Interviewer: The target is maltose O-acetyltransferase from Syntrophomonadaceae: MFELLYDAISTWRVKQKLTSYGDNIRARNAGWLWLGENSEVHVGNNVLLERKVRISTGKNARIYIDDNSYIGDYSNILAVKEITIGKDCAISWHVCFMDTTSHSIGVKGEKPRTKIEPIRVEDHVWIGIRAVILKGVTVGQGAIIANNAVVTKDVPPFTMVAGNPAKVIKEDVIWE

The starting minibinder is: GLTAAQQARFDKQMGEIDALMDEYRPVYNPASKLTPDEKARREKEFLPLLIAGMLQLIEDNPKAYRQFIAAN

Modelled complex:
Amino acid sequence: MFELLYDAISTWRVKQKLTSYGDNIRARNAGWLWLGENSEVHVGNNVLLERKVRISTGKNARIYIDDNSYIGDYSNILAVKEITIGKDCAISWHVCFMDTTSHSIGVKGEKPRTKIEPIRVEDHVWIGIRAVILKGVTVGQGAIIANNAVVTKDVPPFTMVAGNPAKVIKEDVIWE
Amino acid sequence: GLTAAQQARFDKQMGEIDALMDEYRPVYNPASKLTPDEKARREKEFLPLLIAGMLQLIEDNPKAYRQFIAAN
């Protein structure tokens, strides 16, 4: 009774904050969205946001979470520009997406590198527990991100990456 | 469906619960400047009020509650 009502109130609160949402969404994260001015969050059909999922945006940021994807407990999505999560993605517990560093990082004698770069997760990606996806990364279709991986560079489609920094450890992977 | 009076009562009580949840919300904000003591105090103060409000809403609005659960 109380848990059922709490989850329904949570979903209702989140719907009030989303820019758009599809059918049959379930959002157990109690409306834990801290959205900057003019930012947008778009959620597709059959999306599940688990408890204690935190979504934060800077001004004018965009987040897209497409059909049939879920975001596991304690995961954190921090977007200052854009984070896109494709269809049928399985995002496990304690995953972190951050499309920015707070400060610019450079090498002596070179121009500072860009500190804000969008993140793109393609369709049918599995991201393991406690993985971190950093700015500018594209995770290719069907890829698997191992538990505890720190992804600093693009991940090819249908590969498994592991470690910090993450490296390809297996090719031609599938998951269900 | 619900009468206008039934809908108005449900909306009013839901608004009170929503306001309580907004006051409780900073406890879980990762960018929060709340200390652990402030977080604990907020949980101690607001959680019982939230639970009591939810139970009262169900008791007062059985039909609206069922419709709300089905929609969300």

Every structure and binding effect discussed here is computed, not measured.

The first step is I69Y, in binder helix 3, where isoleucine touches target Leu4 and Leu5. What happens?

Designer: It is predicted to be very damaging. No reliable bound arrangement emerges, perhaps because the ring is too bulky to fit against the target helix.

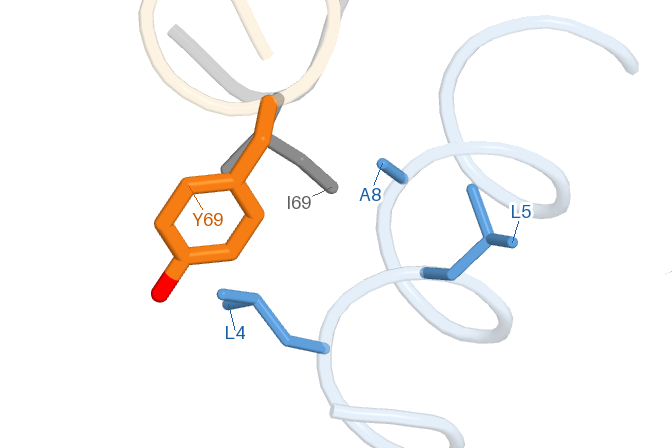
I69Y overlaid on the earlier pose, with the old side chain gray, the new orange, and target Leu4, Leu5 and Ala8 blue. Each close-up shows one of several predicted models, with close polar atoms joined by dashes; some don't hold up in repeat predictions, and the text doesn't count them.

Interviewer: In the same helix, Tyr65 rests against target Leu5. How about Y65V?

Designer: It ranks far higher and becomes the baseline. Valine keeps that contact, while binder Met21 loses target Ile9. A compact side chain may let the helices settle together more comfortably.

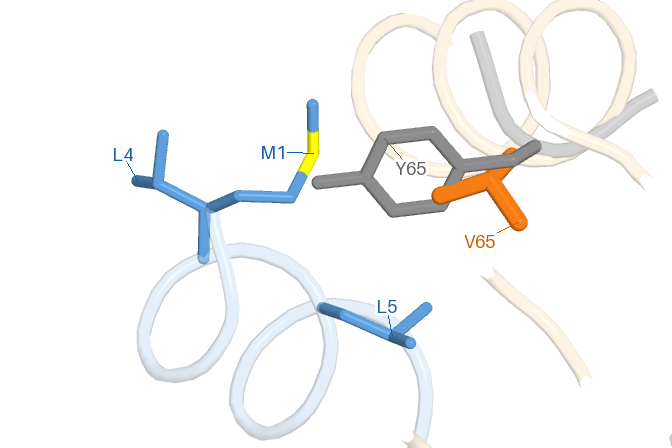
Y65V beside target Met1, Leu4 and Leu5.

Interviewer: M14V changes a helix 1 methionine that meets target Ile9 and Trp12.

Designer: That variant is expected to be a much weaker binder. Its placement becomes uncertain; short, branched valine probably cannot span both hydrophobic partners.

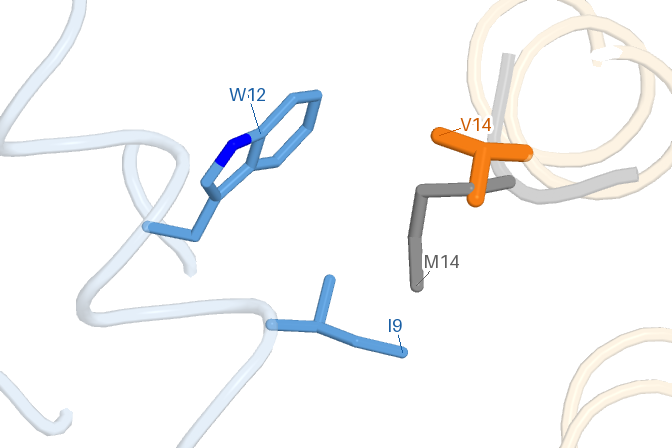
M14V overlaid on the earlier pose, near target Ile9 and Trp12.

Interviewer: One turn along, Asp18 touches target Trp12 and makes a salt bridge and backbone hydrogen bond with Arg13. What does D18F do?

Designer: It is predicted to be tolerated, leaving the baseline unchanged. Phenylalanine lies against both residues, so added packing may offset the lost polar bonds.

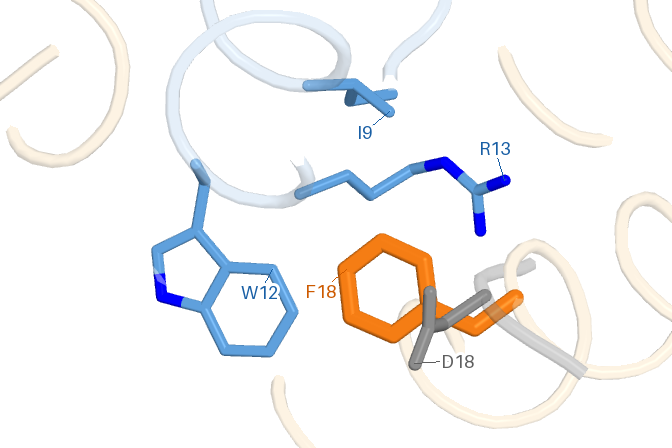
D18F with target Ile9, Trp12 and Arg13.

Interviewer: Neighboring Ile17 only grazes target Ile9. And I17V?

Designer: It ranks far lower. Valine grazes the same residue, so direct contact explains little. Binder Met14 loses target Trp12, suggesting that isoleucine helps position its neighbors.

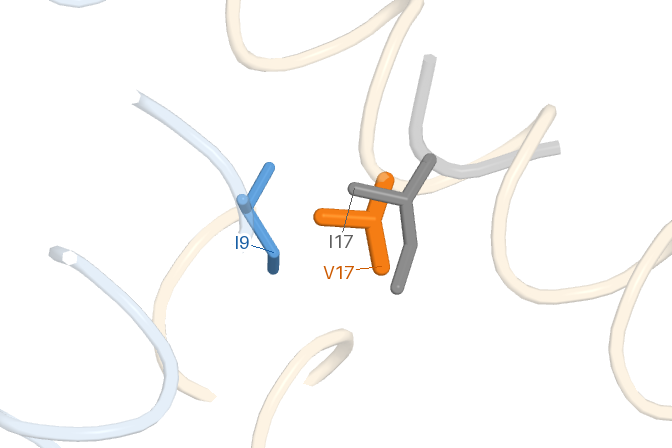
I17V near target Ile9.

Interviewer: F46I replaces a helix 2 ring that meets Trp32 in a target loop.

Designer: The variant is predicted to bind worse. Isoleucine finds no lasting target contact, and binder Leu50 loses target Tyr6. Reaching the tryptophan probably takes the longer, flatter side chain.

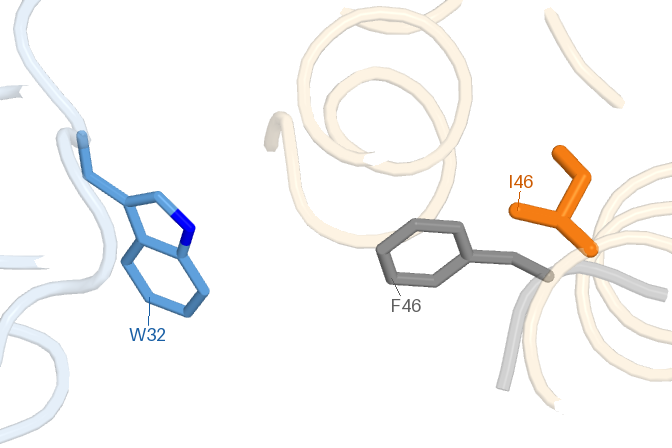
F46I near target Trp32.

Interviewer: In helix 3, Phe68 sits among target Leu5, Ala8, Ile9 and Trp12. How does F68W fare?

Designer: This substitution is predicted to be very damaging. Tryptophan keeps those partners, but the binder's tail rearranges, with Ala71 losing its backbone hydrogen bond to target Lys15. The larger ring may push that end aside.

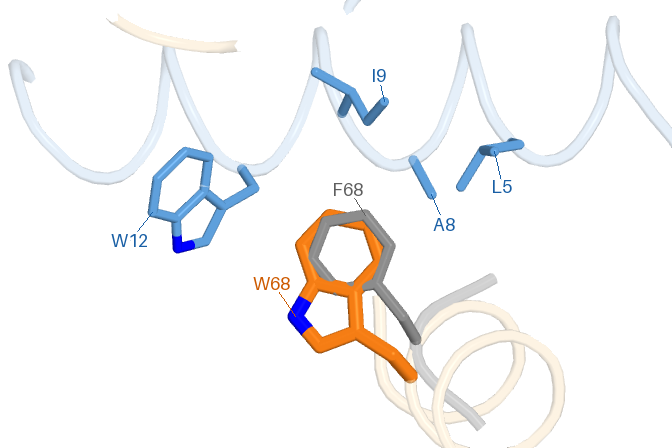
F68W among target Leu5, Ala8, Ile9 and Trp12.

Interviewer: Pro30, in a binder loop, touches target Trp34 and Arg54. What about P30D?

Designer: It ranks about level and is not kept. Aspartate has no consistent partner, but binder Pro26 now meets target Trp32 and Trp34, possibly compensating for contacts lost around the loop.

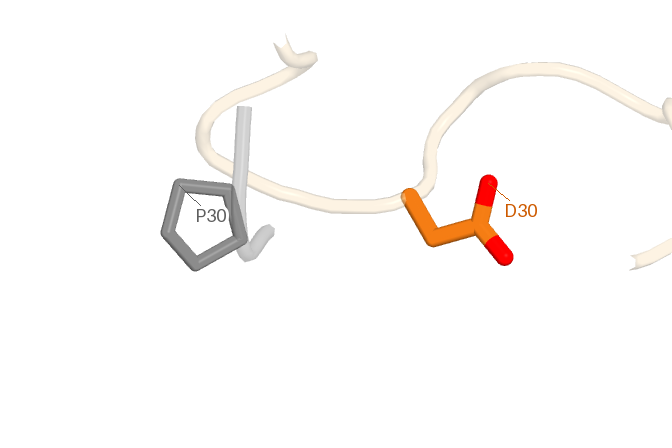
P30D with the old binder overlaid on the new pose and no target residue close enough to draw.

Interviewer: I69V returns to the isoleucine against target Leu4 and Leu5.

Designer: It is predicted to be tolerated, and the baseline stands. Valine keeps both leucines and adds target Ala8. Taken with tyrosine, this suggests room for modest aliphatic groups but not a large ring.

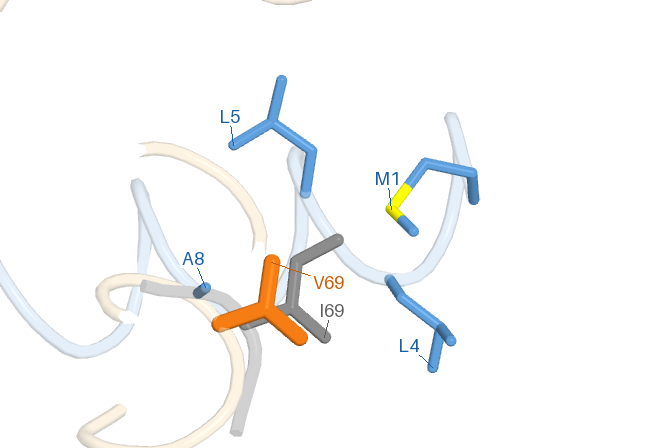
I69V with target Met1, Leu4, Leu5 and Ala8.

Interviewer: And D18M, at the aspartate that touches target Trp12 and pairs with Arg13?

Designer: It is expected to be a weaker binder. Methionine turns instead to target Tyr6, Ile9, Ser10 and Ala30. Since phenylalanine also removes the charge, the likelier cost is leaving the original partners.

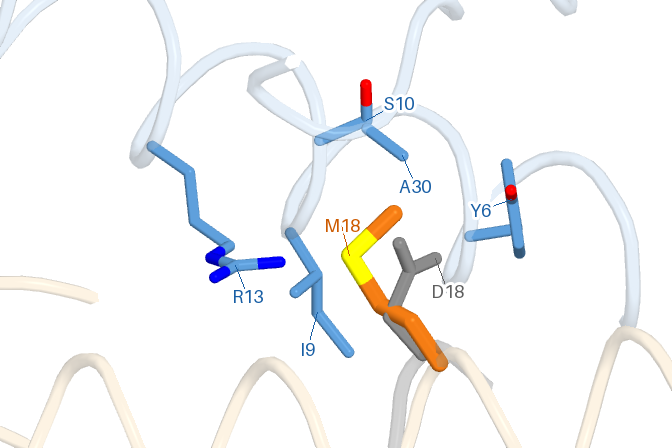
D18M with the old binder overlaid on the new pose, near target Tyr6, Ile9, Ser10, Arg13 and Ala30.

Interviewer: Tyr28 ends helix 1, lying against target Trp32. What follows from Y28K?

Designer: Predicted binding is much worse. Lysine merely brushes target Glu3, while binder Arg25 and Asn29 lose target Trp34, and Arg25 loses its hydrogen bond to target Leu33. The aromatic ring probably anchors this region to the target loop.

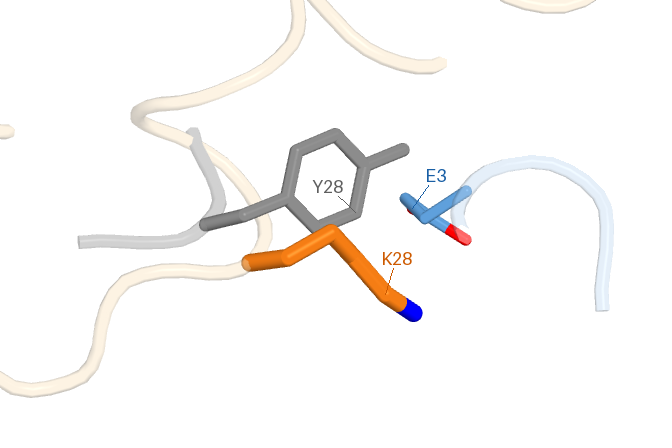
Y28K near target Glu3, with the old binder overlaid on the new pose.

Interviewer: In helix 2, Ile51 contacts target Phe2. How does I51L compare?

Designer: It ranks about the same, so the baseline stays. Leucine only skims the ring, suggesting that isoleucine's particular fit contributes little.

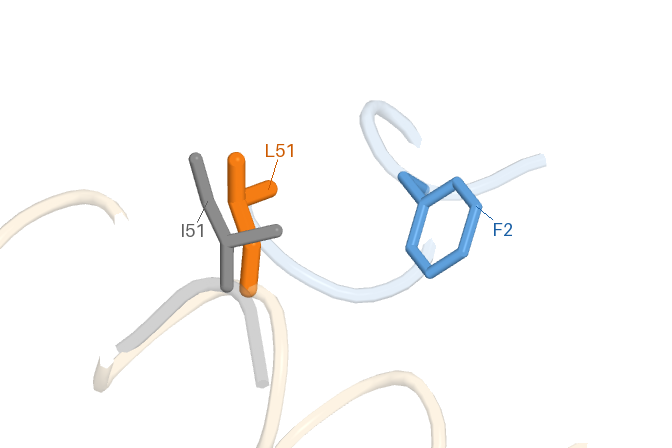
I51L beside target Phe2.

Interviewer: N29E alters the binder's loop asparagine, which leans on target Trp34.

Designer: That is predicted to be tolerated, though it is not carried forward. Glutamate keeps the contact, which seems to depend little on charge.

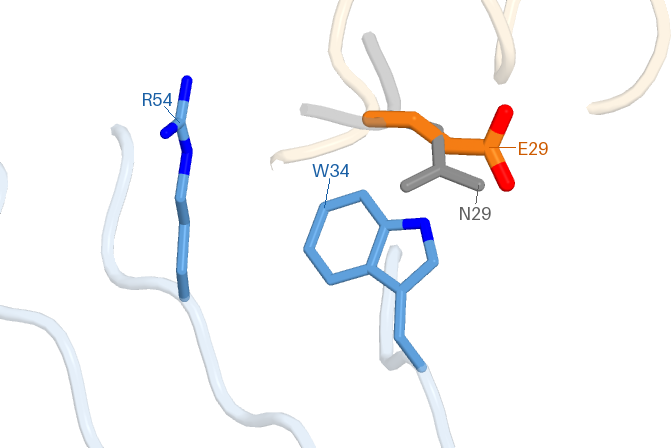
N29E with target Trp34 and Arg54.

Interviewer: Met54, in helix 2, nestles among target Phe2, Leu5, Tyr6 and Ile9. What of M54Q?

Designer: It ranks far lower. Glutamine reaches the same residues, but burying its polar amide in this hydrophobic patch probably sacrifices hydrogen bonds to water without replacing them.

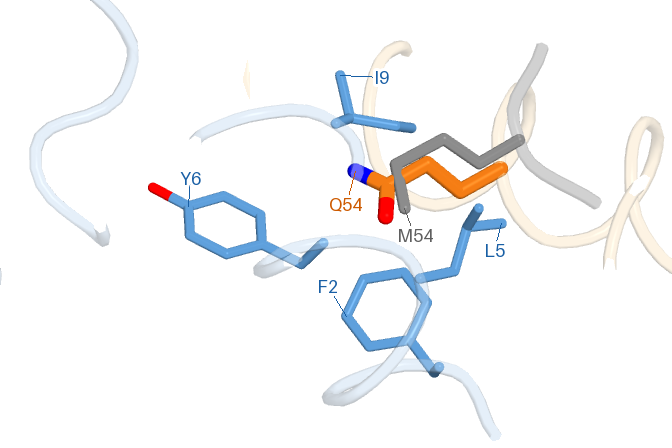
M54Q among target Phe2, Leu5, Tyr6 and Ile9.

Interviewer: The next step, I51R, revisits the isoleucine against target Phe2.

Designer: It is predicted to be advantageous and joins Y65V in the baseline. Arginine still touches that ring. Its long chain might cover the ring while the charge stays in water, but the contacts alone do not explain the gain.

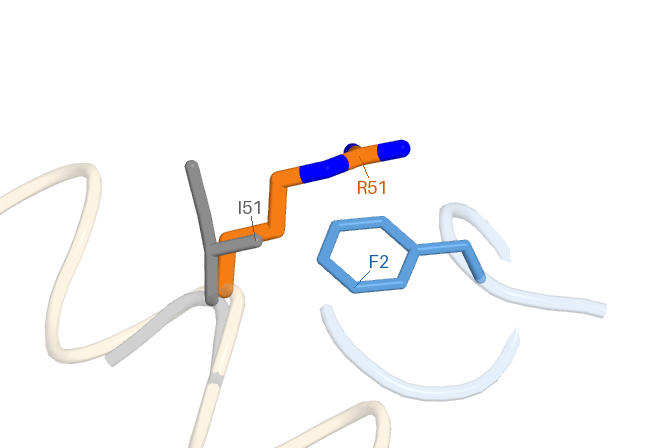
I51R beside target Phe2.

Interviewer: And F68D, replacing the ring among target Leu5, Ala8, Ile9 and Trp12?

Designer: It is predicted to bind much worse than the new baseline. No dependable complex emerges, presumably because aspartate removes hydrophobic surface and brings a charge into a nonpolar site.

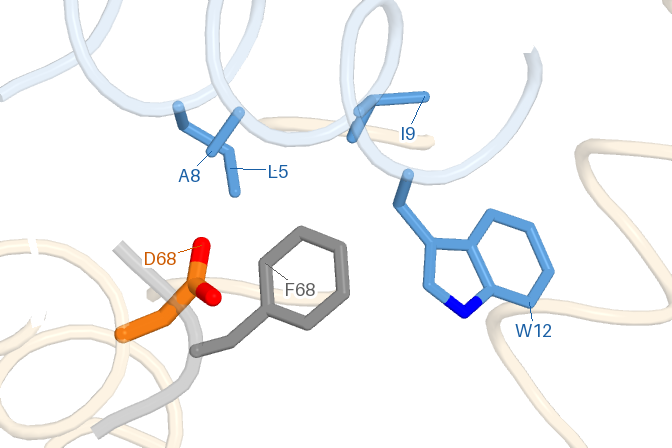
F68D overlaid on the earlier pose, among target Leu5, Ala8, Ile9 and Trp12.

Interviewer: Which design ranks highest overall?

Designer: Y65V+I51R, expected to be a much stronger binder than the start: GLTAAQQARFDKQMGEIDALMDEYRPVYNPASKLTPDEKARREKEFLPLLRAGMLQLIEDNPKAVRQFIAAN

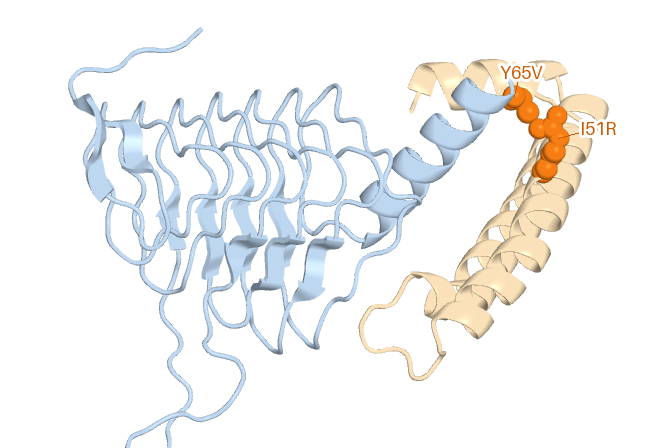
The final complex, with the target pale blue, the binder pale orange and the Y65V+I51R side chains as orange spheres.

Interviewer: So what does this target want from a binder?

Designer: The predictions favor closely fitted hydrophobic side chains along the target helix from Phe2 to Trp12: methionine at binder positions 14 and 54, phenylalanine at 68, valine at 65, and isoleucine or valine at 69, with Ile17 as likely support. They also favor aromatic binder residues Tyr28 and Phe46 against target Trp32, and arginine at binder position 51 beside target Phe2.

Binder position 18 accepts aspartate or phenylalanine against target Arg13, and binder loop positions 29 and 30 each tolerate an acidic residue. The predictions argue against polar replacements at 54 or 68, larger rings at 68 or 69, shortening 14 or 17, methionine at 18, and removing the rings at 28 or 46.